# Reshaping a nanobody against a Hahella globin

The target is a globin sequence from an unclassified Hahella: MNDNSTRLVSEYNLNTFRDSFARCFCDVDSDVRFVDDFYVRLKASDANVSAIFNRRPIERQVHAVRSAVYALEEYATNGRPDDTLRLIEASHNHQTMGLTPCMYELWLSCLLETVLRHDHAYSDEVRQAWELTLRPGIDYLKQTLIAEIHVAEDIEEGKTNAPE

The starting binder is a nanobody (VHH) of 116 residues: EVKLVESGGGLVQPGGSLRLSCAASGSASSLFVMGWYRQTPGKQRDLVADILRKGFAIYGDSVKGRFTISRDNTKNTVYLQMNSLKPEDTAVYYCYGVTFADEEYWGQGTQVTVSS

Predicted structure:
């Protein structure tokens, strides 16, 4: 049975990403260092984004980052969201969190910059592999958020434009 | 809301094995982390092991190599296989789960006693 039509990233890039991930997240201490550095960058880039994502004890922050990366990788391999990505989508909706599509871009950008500092075998190929692997799931999250915003605007417009 | 129910505790000789189970009900699919803490009288709860939905696990130092945690997402159940048990492993074992909104849920605990 062959389902190559569902994969959104090349096997080469996926394997390059997986090797780099293993170099960055190889034990508890490396996980903590990576995630701590990541949230320092996120806070420096936008305090509102940091406030949304940086409310947890460090071990839960590590769990959250690992869960998100695994869910985004799964989306790239299967072309559809797994249970974890659906939970992330549900927990990050615009109405309860104030999340915007550009905040997902900042999250990804900060993550890629953190890989640069923590992957001892960093290269342009590594950066490309991370982006190509994670981008499809990030775009999925952005599109679901955009659709939520449009539904809210349509309801508000319908209320003001319902002449009967 | 989530309800956690542990089972599988009991009395075992040193060197023996036990398998704990924890079944989650209610909105149990919302738990991205499930795991086990243990507590002896007069002490704080210590992490035994926890596990993400995708199978990544973290173990407390005192149980590495002897205990194995696993998770069945279709049954919303987490398991703890405890091998090479020692008297020091005697404790009440609590199942716990955490949501992305940082809501914590705890079971009532199951006693494990390792005694010669």
């Amino acid at each position: 049975m062959n389902d190559n039509s569902t994969r959104l990233v090349s096997e080469y890039n996926l394997n390059t990403f997986r090797d780099s991930f293993a170099r960055c997240f190889c034990d508890v201490d490396s996980d903590v260092r990576f995630v701590d550095d990541f949230y320092v960058r996120l806070k420096a880039s936008d305090a509102n984004v940091s406030a949304i994502f940086n409310r947890r004890p460090i071990e839960r922050q590590v769990h959250a980052v690992r869960s998100a990366v695994y869910a985004l990788e799964e989306y790239a391999t299967n072309g559809r969201p797994d249970d974890t990505l659906r939970l992330i989508e549900a927990s990050h909706n615009h109405q309860t969190m104030g999340l915007t599509p550009c905040m997902y871009e900042l999250w990804l950008s900060c993550l890629l910059e953190t890989v640069l500092r923590h992957d001892h075998a960093y290269s342009d190929e590594v950066r490309q592999a991370w982006e190509l692997t994670l981008r499809p799931g990030i775009d999925y999250l952005k599109q679901t958020l955009i659709a939520e915003i449009h539904v809210a605007e349509d309801i508000e417009e319908g209320k003001t434009n319902a002449p009967e | 809301e989530v309800k956690l129910v542990e089972s599988g505790g009991g009395l075992v000789q040193p060197g023996g094995s036990l398998r704990l189970s924890c079944a989650a009900s209610g909105s149990a699919s919302s738990l991205f982390v499930m795991g086990w803490y243990r507590q002896t009288p007069g002490k704080q709860r210590d992490l035994v092991a926890d596990i993400l939905r995708k199978g990544f696990a973290i173990y407390g130092d005192s149980v590495k190599g002897r205990f194995t945690i696993s998770r069945d997402n279709t049954k919303n159940t987490v398991y703890l296989q405890m091998n090479s048990l020692k008297p020091e492993d005697t404790a009440v074992y609590y199942c716990y789960g955490v949501t992305f909104a940082d809501e914590e849920y705890w079971g009532q605990g199951t006693q494990v006693t390792v005694s010669s």

The site is mostly helical, spanning target residues E59 to A71 and D83 to S91, with V28, D31 and the loop residues R55, D82 and H92 alongside. Numbering runs sequentially along each chain, without an antibody scheme, and residues belong to the binder unless marked as the target's. All structures and binding effects here are model predictions, not experimental findings.

## Mutant 1: F56W/F100Y

These swaps enlarge aromatic side chains in CDR2 and CDR3. The starting design, our initial running best, cannot be placed reliably on the target, so neither has contacts to report. Does F56W/F100Y improve predicted binding, or is it a liability?

Result: It is a predicted liability. The mutant cannot be placed either, leaving no structural explanation, and both swaps are dropped.

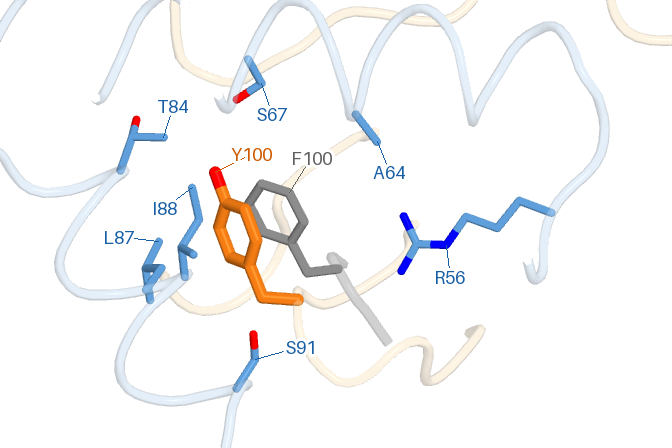
F100Y near target S67, T84, L87 and I88, with the old side chain gray, the new one orange and target residues blue. Dashes in these pictures mark polar contacts in a single prediction; the text counts only contacts that most of the models share.

## Mutant 2: S30R/L52P

S30 lies in CDR1 and L52 in CDR2, both without established contacts. Should S30R/L52P be prioritized when choosing binders to make?

Result: Yes; predicted binding rises, and this becomes the running best. The binder now has a credible position, with P52 against target H63 and R30 grazing target L87. Proline may reshape CDR2 helpfully, but neither swap can take the credit alone.

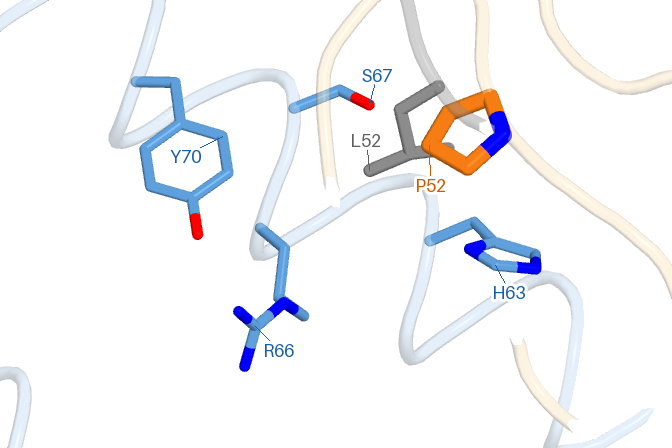
L52P beside target H63, R66, S67 and Y70.

## Mutant 3: K54D/G55V

In CDR2, K54 forms a salt bridge with target E74, and G55 brushes target Y70. What is the verdict on K54D/G55V: tighter, looser or the same predicted binding?

Result: Much looser, and the modelled complex becomes unreliable. Aspartate could be repelled by the acid that lysine attracted, while valine restricts a backbone that glycine left flexible. Neither swap is kept.

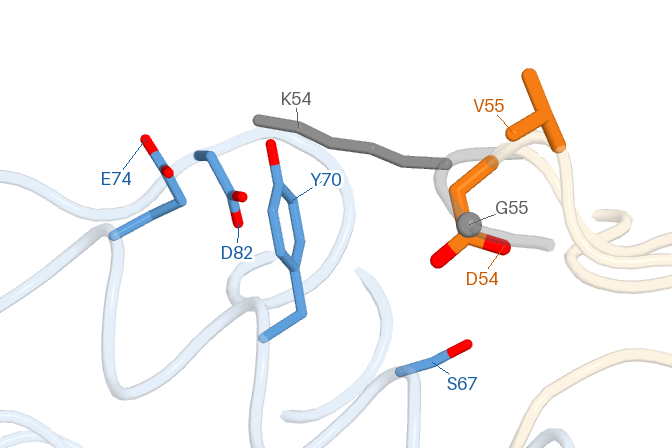
K54D/G55V near target Y70, E74 and D82.

## Mutant 4: R53Y/G55I

R53 and G55 of CDR2 make only glancing contact with target L87 and Y70, respectively. Is R53Y/G55I a stronger predicted binder than the running best, or a weaker one?

Result: A far weaker one, with no dependable placement, so it is discarded. Both mutants with a branched residue at 55 fare badly, suggesting that the loop needs glycine, although each includes another swap.

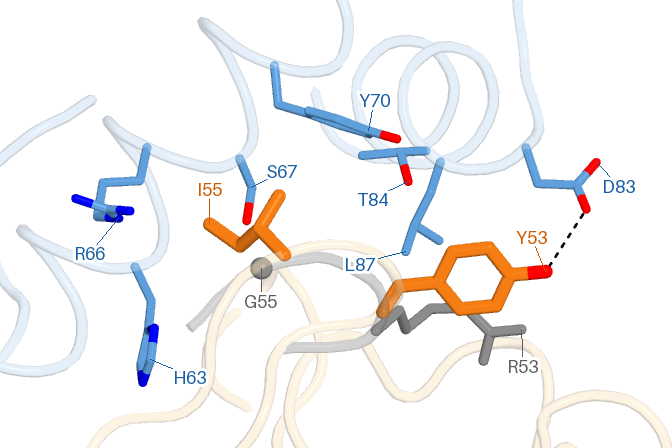
R53Y/G55I near target Y70, D83, T84 and L87.

## Mutant 5: K54Y

A neutral aromatic ring replaces the CDR2 lysine that pairs with target E74. How does K54Y alter the predicted interaction?

Result: The interaction is diminished, and the binder's position becomes uncertain. In this version of the loop, tyrosine apparently cannot make up for the lost salt bridge. K54 stays.

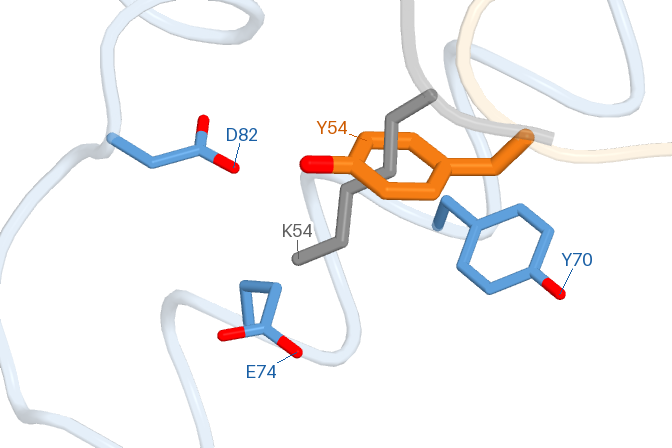
K54Y beside target Y70, E74 and D82.

## Mutant 6: F100Y

F100 in CDR3 rests against target T84, L87 and I88 and makes a backbone hydrogen bond with target R56. Is F100Y, on its own, likely to gain or lose affinity?

Result: It is predicted to lose a great deal, and no trustworthy complex emerges. The added hydroxyl probably suits this largely nonpolar patch poorly, since burying it costs hydrogen bonds to water. F100 stays.

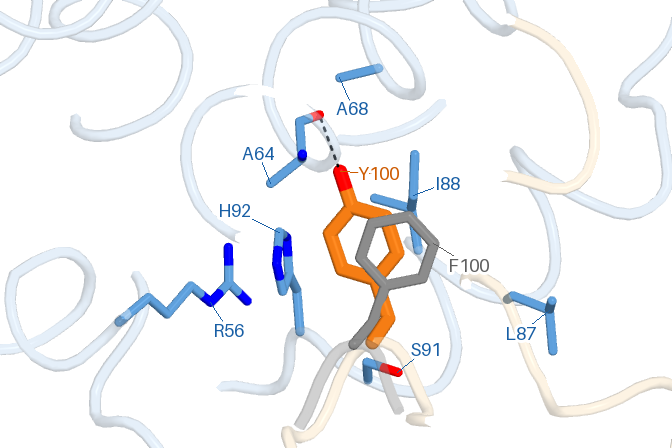
F100Y among target R56, L87, I88 and S91.

## Mutant 7: P52S

P52 in CDR2 leans on target H63. Does P52S improve predicted binding, or is it a liability?

Result: It improves predicted binding greatly and becomes the running best. S52 only skims target H63 and S67, but F56 now reaches target H63 too. Serine's own contacts hardly explain the gain; a small residue without proline's constraint may let the loop settle better.

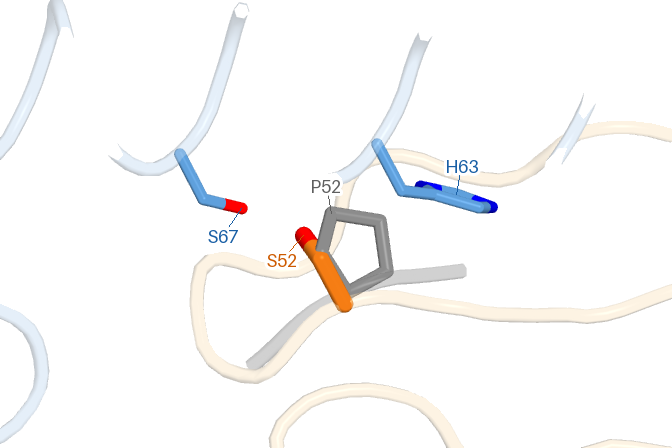
P52S beside target H63 and S67.

## Mutant 8: F56H

F56 in CDR2 lies against target H63 and R66. Does F56H deserve priority among binders to make?

Result: Yes; predicted binding rises, and the swap is carried forward. H56 gives up the contact with target H63 but stays against target R66 and now hydrogen-bonds to it. Histidine likely suits this polar spot because its flat ring can also accept a hydrogen bond.

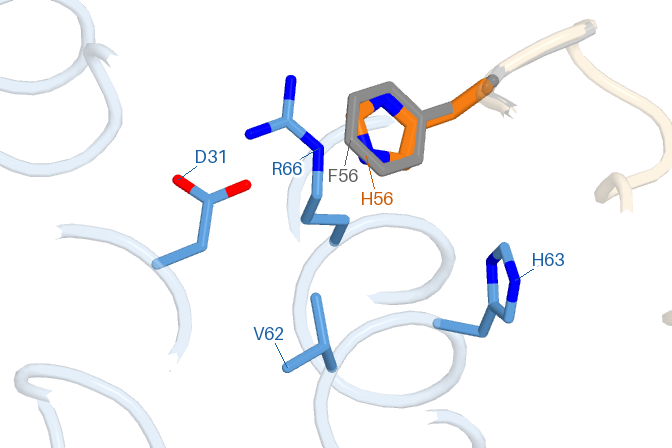
F56H near target D31, V62, H63 and R66.

## Mutant 9: S52Q/R53P

In the running best, S52 lightly touches target H63 and S67, and its CDR2 neighbour R53 forms a salt bridge with target D83. Is predicted binding tighter, looser or the same with S52Q/R53P?

Result: Far looser, with no convincing placement. Proline removes the charge pairing and constrains the backbone, while glutamine may be too long for position 52. Either could be responsible, and both are dropped.

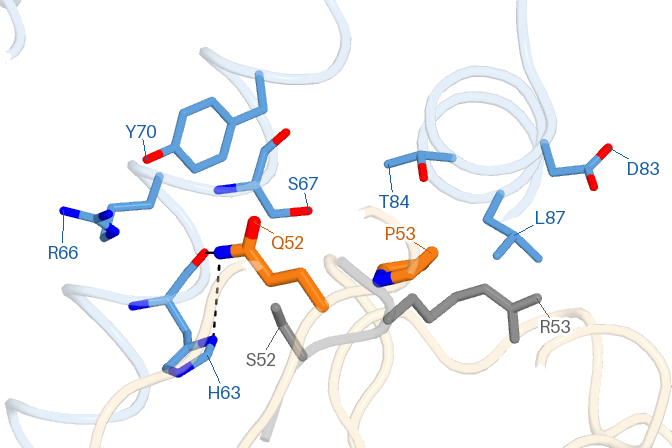
S52Q/R53P near target H63, S67, D83 and L87.

## Mutant 10: S52D/K54Y

S52 still skims target H63 and S67, while K54, further along CDR2, now pairs with target D82. Which better describes S52D/K54Y: a stronger predicted binder than the running best, or a weaker one?

Result: A stronger one, and the new running best. D52 hydrogen-bonds to target S67. Y54 nestles against target S67, Y70, A71 and T84, and hydrogen-bonds to target D82, T84 and the backbone of A71.

K54Y alone was unfavorable in mutant 5, where the loop carried P52 and F56. The revised loop may present tyrosine so that both ring and hydroxyl find partners, though the contributions of D52 and Y54 cannot be separated.

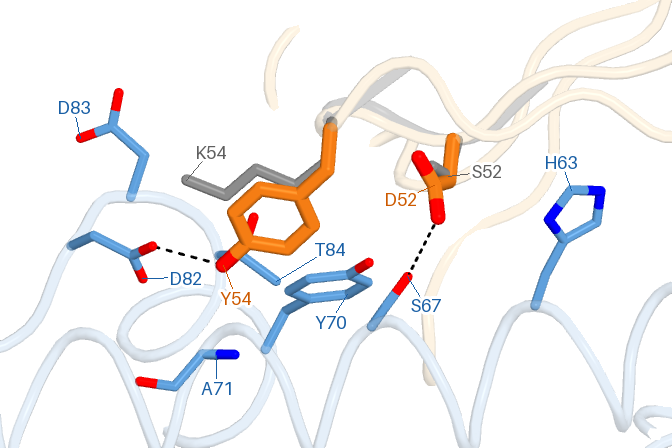
S52D/K54Y among target S67, Y70, A71, D82 and T84.

## Mutant 11: E104N

E104 in CDR3 lies along target R60 and forms a salt bridge with it. What does E104N do to the predicted interaction?

Result: It leaves the interaction about the same. N104 hydrogen-bonds to target R60, which may be enough because D102 offers that arginine another acid. The running best keeps E104.

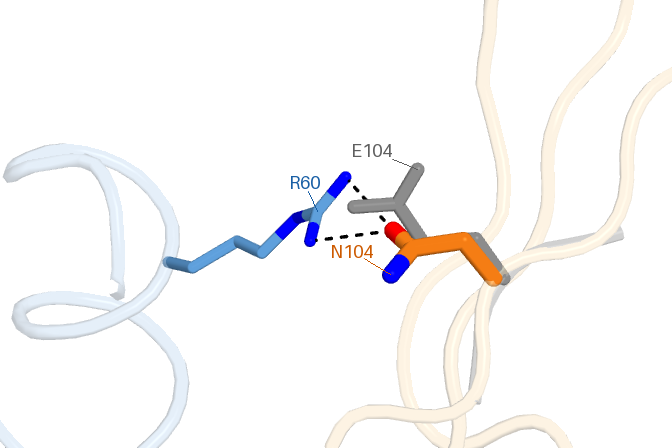
E104N beside target R60.

## Mutant 12: V33Y/V98Y

V33 in CDR1 sits against target H63, and V98 in CDR3 against target R60. Should V33Y/V98Y be expected to gain or lose affinity?

Result: A large loss is expected, and the binder can no longer be placed with confidence. One or both tyrosines probably crowd the helix where compact valines fit. Both valines stay.

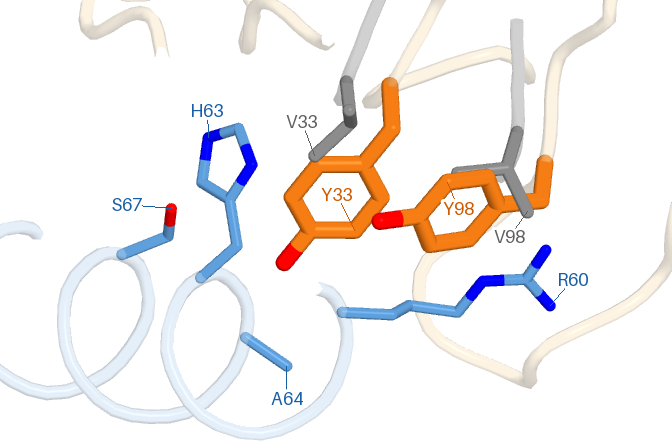
V33Y/V98Y facing target R60, H63, A64 and S67.

## Mutant 13: Y54W/D102I

Y54 in CDR2 combines ring contacts with hydrogen bonds to target A71, D82 and T84. D102 in CDR3 forms a salt bridge with target R60. Is Y54W/D102I a predicted improvement or a liability?

Result: A severe predicted liability, without a reliable complex. Tryptophan is bulkier and lacks the hydroxyl, and isoleucine cannot pair with arginine. Either change might account for the drop, and neither is kept.

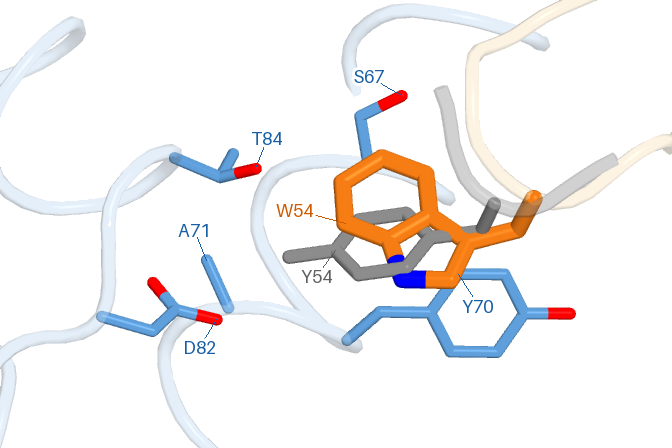
Y54W among target S67, Y70, A71, D82 and T84.

## Mutant 14: D52L

D52 in CDR2 hydrogen-bonds to target S67, and this swap restores the starting leucine. Should D52L be prioritized?

Result: No; predicted binding falls sharply and the placement becomes doubtful, so D52 stays. Leucine cannot make that hydrogen bond, but serine also did well without one, so bulk and nonpolar character are probably part of the problem.

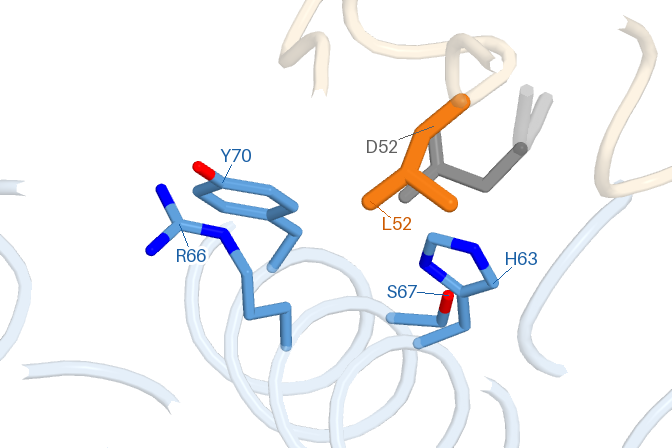
D52L near target H63, R66, S67 and Y70.

## Mutant 15: S29M/A101Q

S29 in CDR1 just reaches target L87, and A101 in CDR3 just reaches target S91. Does S29M/A101Q come out tighter, looser or the same in the prediction?

Result: About the same, so the running best stands. M29 still only grazes target L87. Q101 makes fuller contact with target S91, while F100 loses contact with target S67. These small changes may cancel, or simply matter little at the edge of the interface.

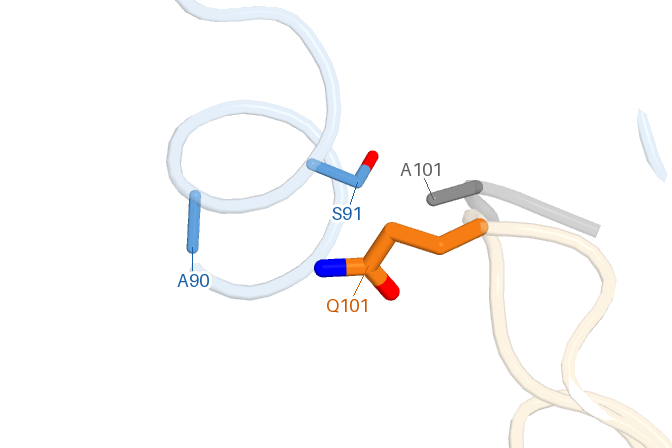
A101Q beside target A90 and S91.

## Mutant 16: F32V

F32 in CDR1 covers target H63 and A64. Is F32V predicted to be a stronger binder than the running best, or a weaker one?

Result: A weaker one, so F32 stays. V32 merely brushes target S67, and F100 loses its own contact with that serine. Valine seems too short to cover the helix as the ring does.

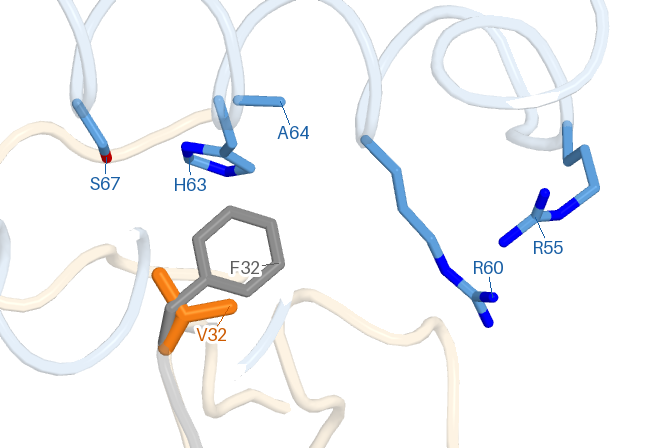
F32V near target H63, A64 and S67.

## Mutant 17: R30E/Y54D

R30 in CDR1 grazes target L87, while Y54 in CDR2 is lodged among target S67, Y70, A71, D82 and T84. How does R30E/Y54D change the predicted interaction?

Result: The interaction is greatly diminished, and both swaps are dropped. E30 touches target L87 as lightly as arginine did. D54 retains contact with target Y70, but loses the hydrogen bonds and puts a negative charge near target D82. That makes Y54D the likelier cause, although R30E is not tested separately.

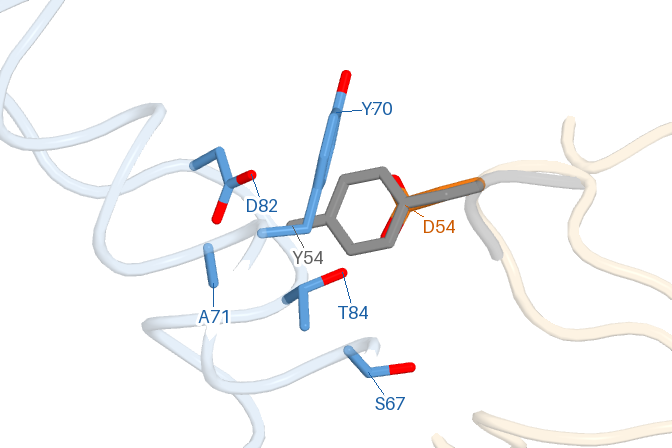
Y54D near target Y70, A71, D82 and T84.

## Mutant 18: D50E

D50 in CDR2 sits against target H63 and hydrogen-bonds to it. Is the longer acid of D50E likely to gain or lose affinity?

Result: It is likely to lose affinity, so D50 stays. E50 keeps both interactions with target H63, and Y96 gains a hydrogen bond to target R60, but F100 loses contact with target S67. The extra length may shift the binder, though the contacts do not clearly explain the loss.

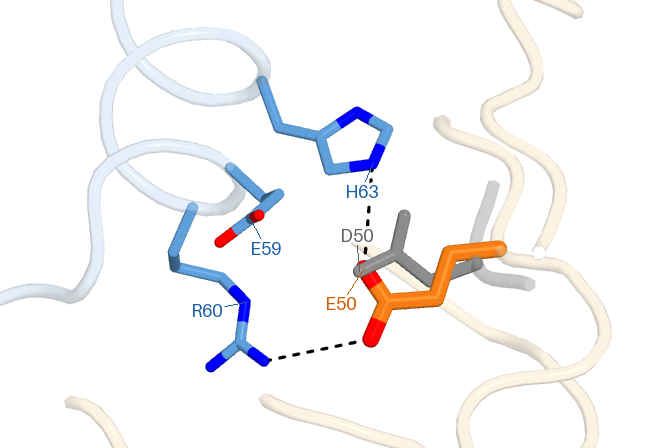
D50E near target E59, R60 and H63.

## The final design

The best design overall is mutant 10, which carries S30R/L52D/K54Y/F56H relative to the start. It has far better predicted binding and a confidently modelled interface.

Its sequence is: EVKLVESGGGLVQPGGSLRLSCAASGSASRLFVMGWYRQTPGKQRDLVADIDRYGHAIYGDSVKGRFTISRDNTKNTVYLQMNSLKPEDTAVYYCYGVTFADEEYWGQGTQVTVSS

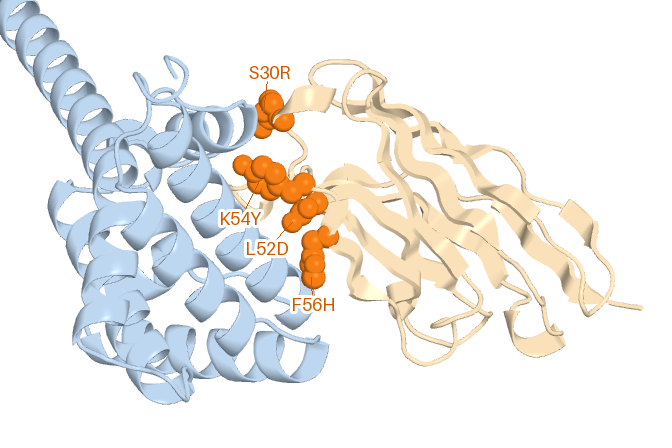
The whole final complex, with the target pale blue, the binder pale orange and side chains that differ from the start as orange spheres.

## What this target wants

The predictions favor a CDR2 of compact polar residues and a well-placed tyrosine. D50 meets target H63, a small polar residue at 52 faces target S67, and H56 hydrogen-bonds to target R66. R53 pairs with target D83. Y54 fits between target Y70, A71, D82 and T84, but is favored only in the loop carrying D52 and H56.

They also favor phenylalanine at 32, over target H63 and A64, and at 100, against target L87 and I88, with small valines at 33 and 98. Target R60 is served by the acids D102 and E104, although asparagine does about as well at 104. L47 and I58 add contacts around target E59 but are untested.

Single swaps argue against leucine at 52, a hydroxyl on the ring at 100, valine at 32 and a longer acid at 50. Paired swaps suggest, less firmly, avoiding an acid or tryptophan at 54, branched residues at 55, tyrosines at 33 and 98, and loss of the charges at 53 and 102.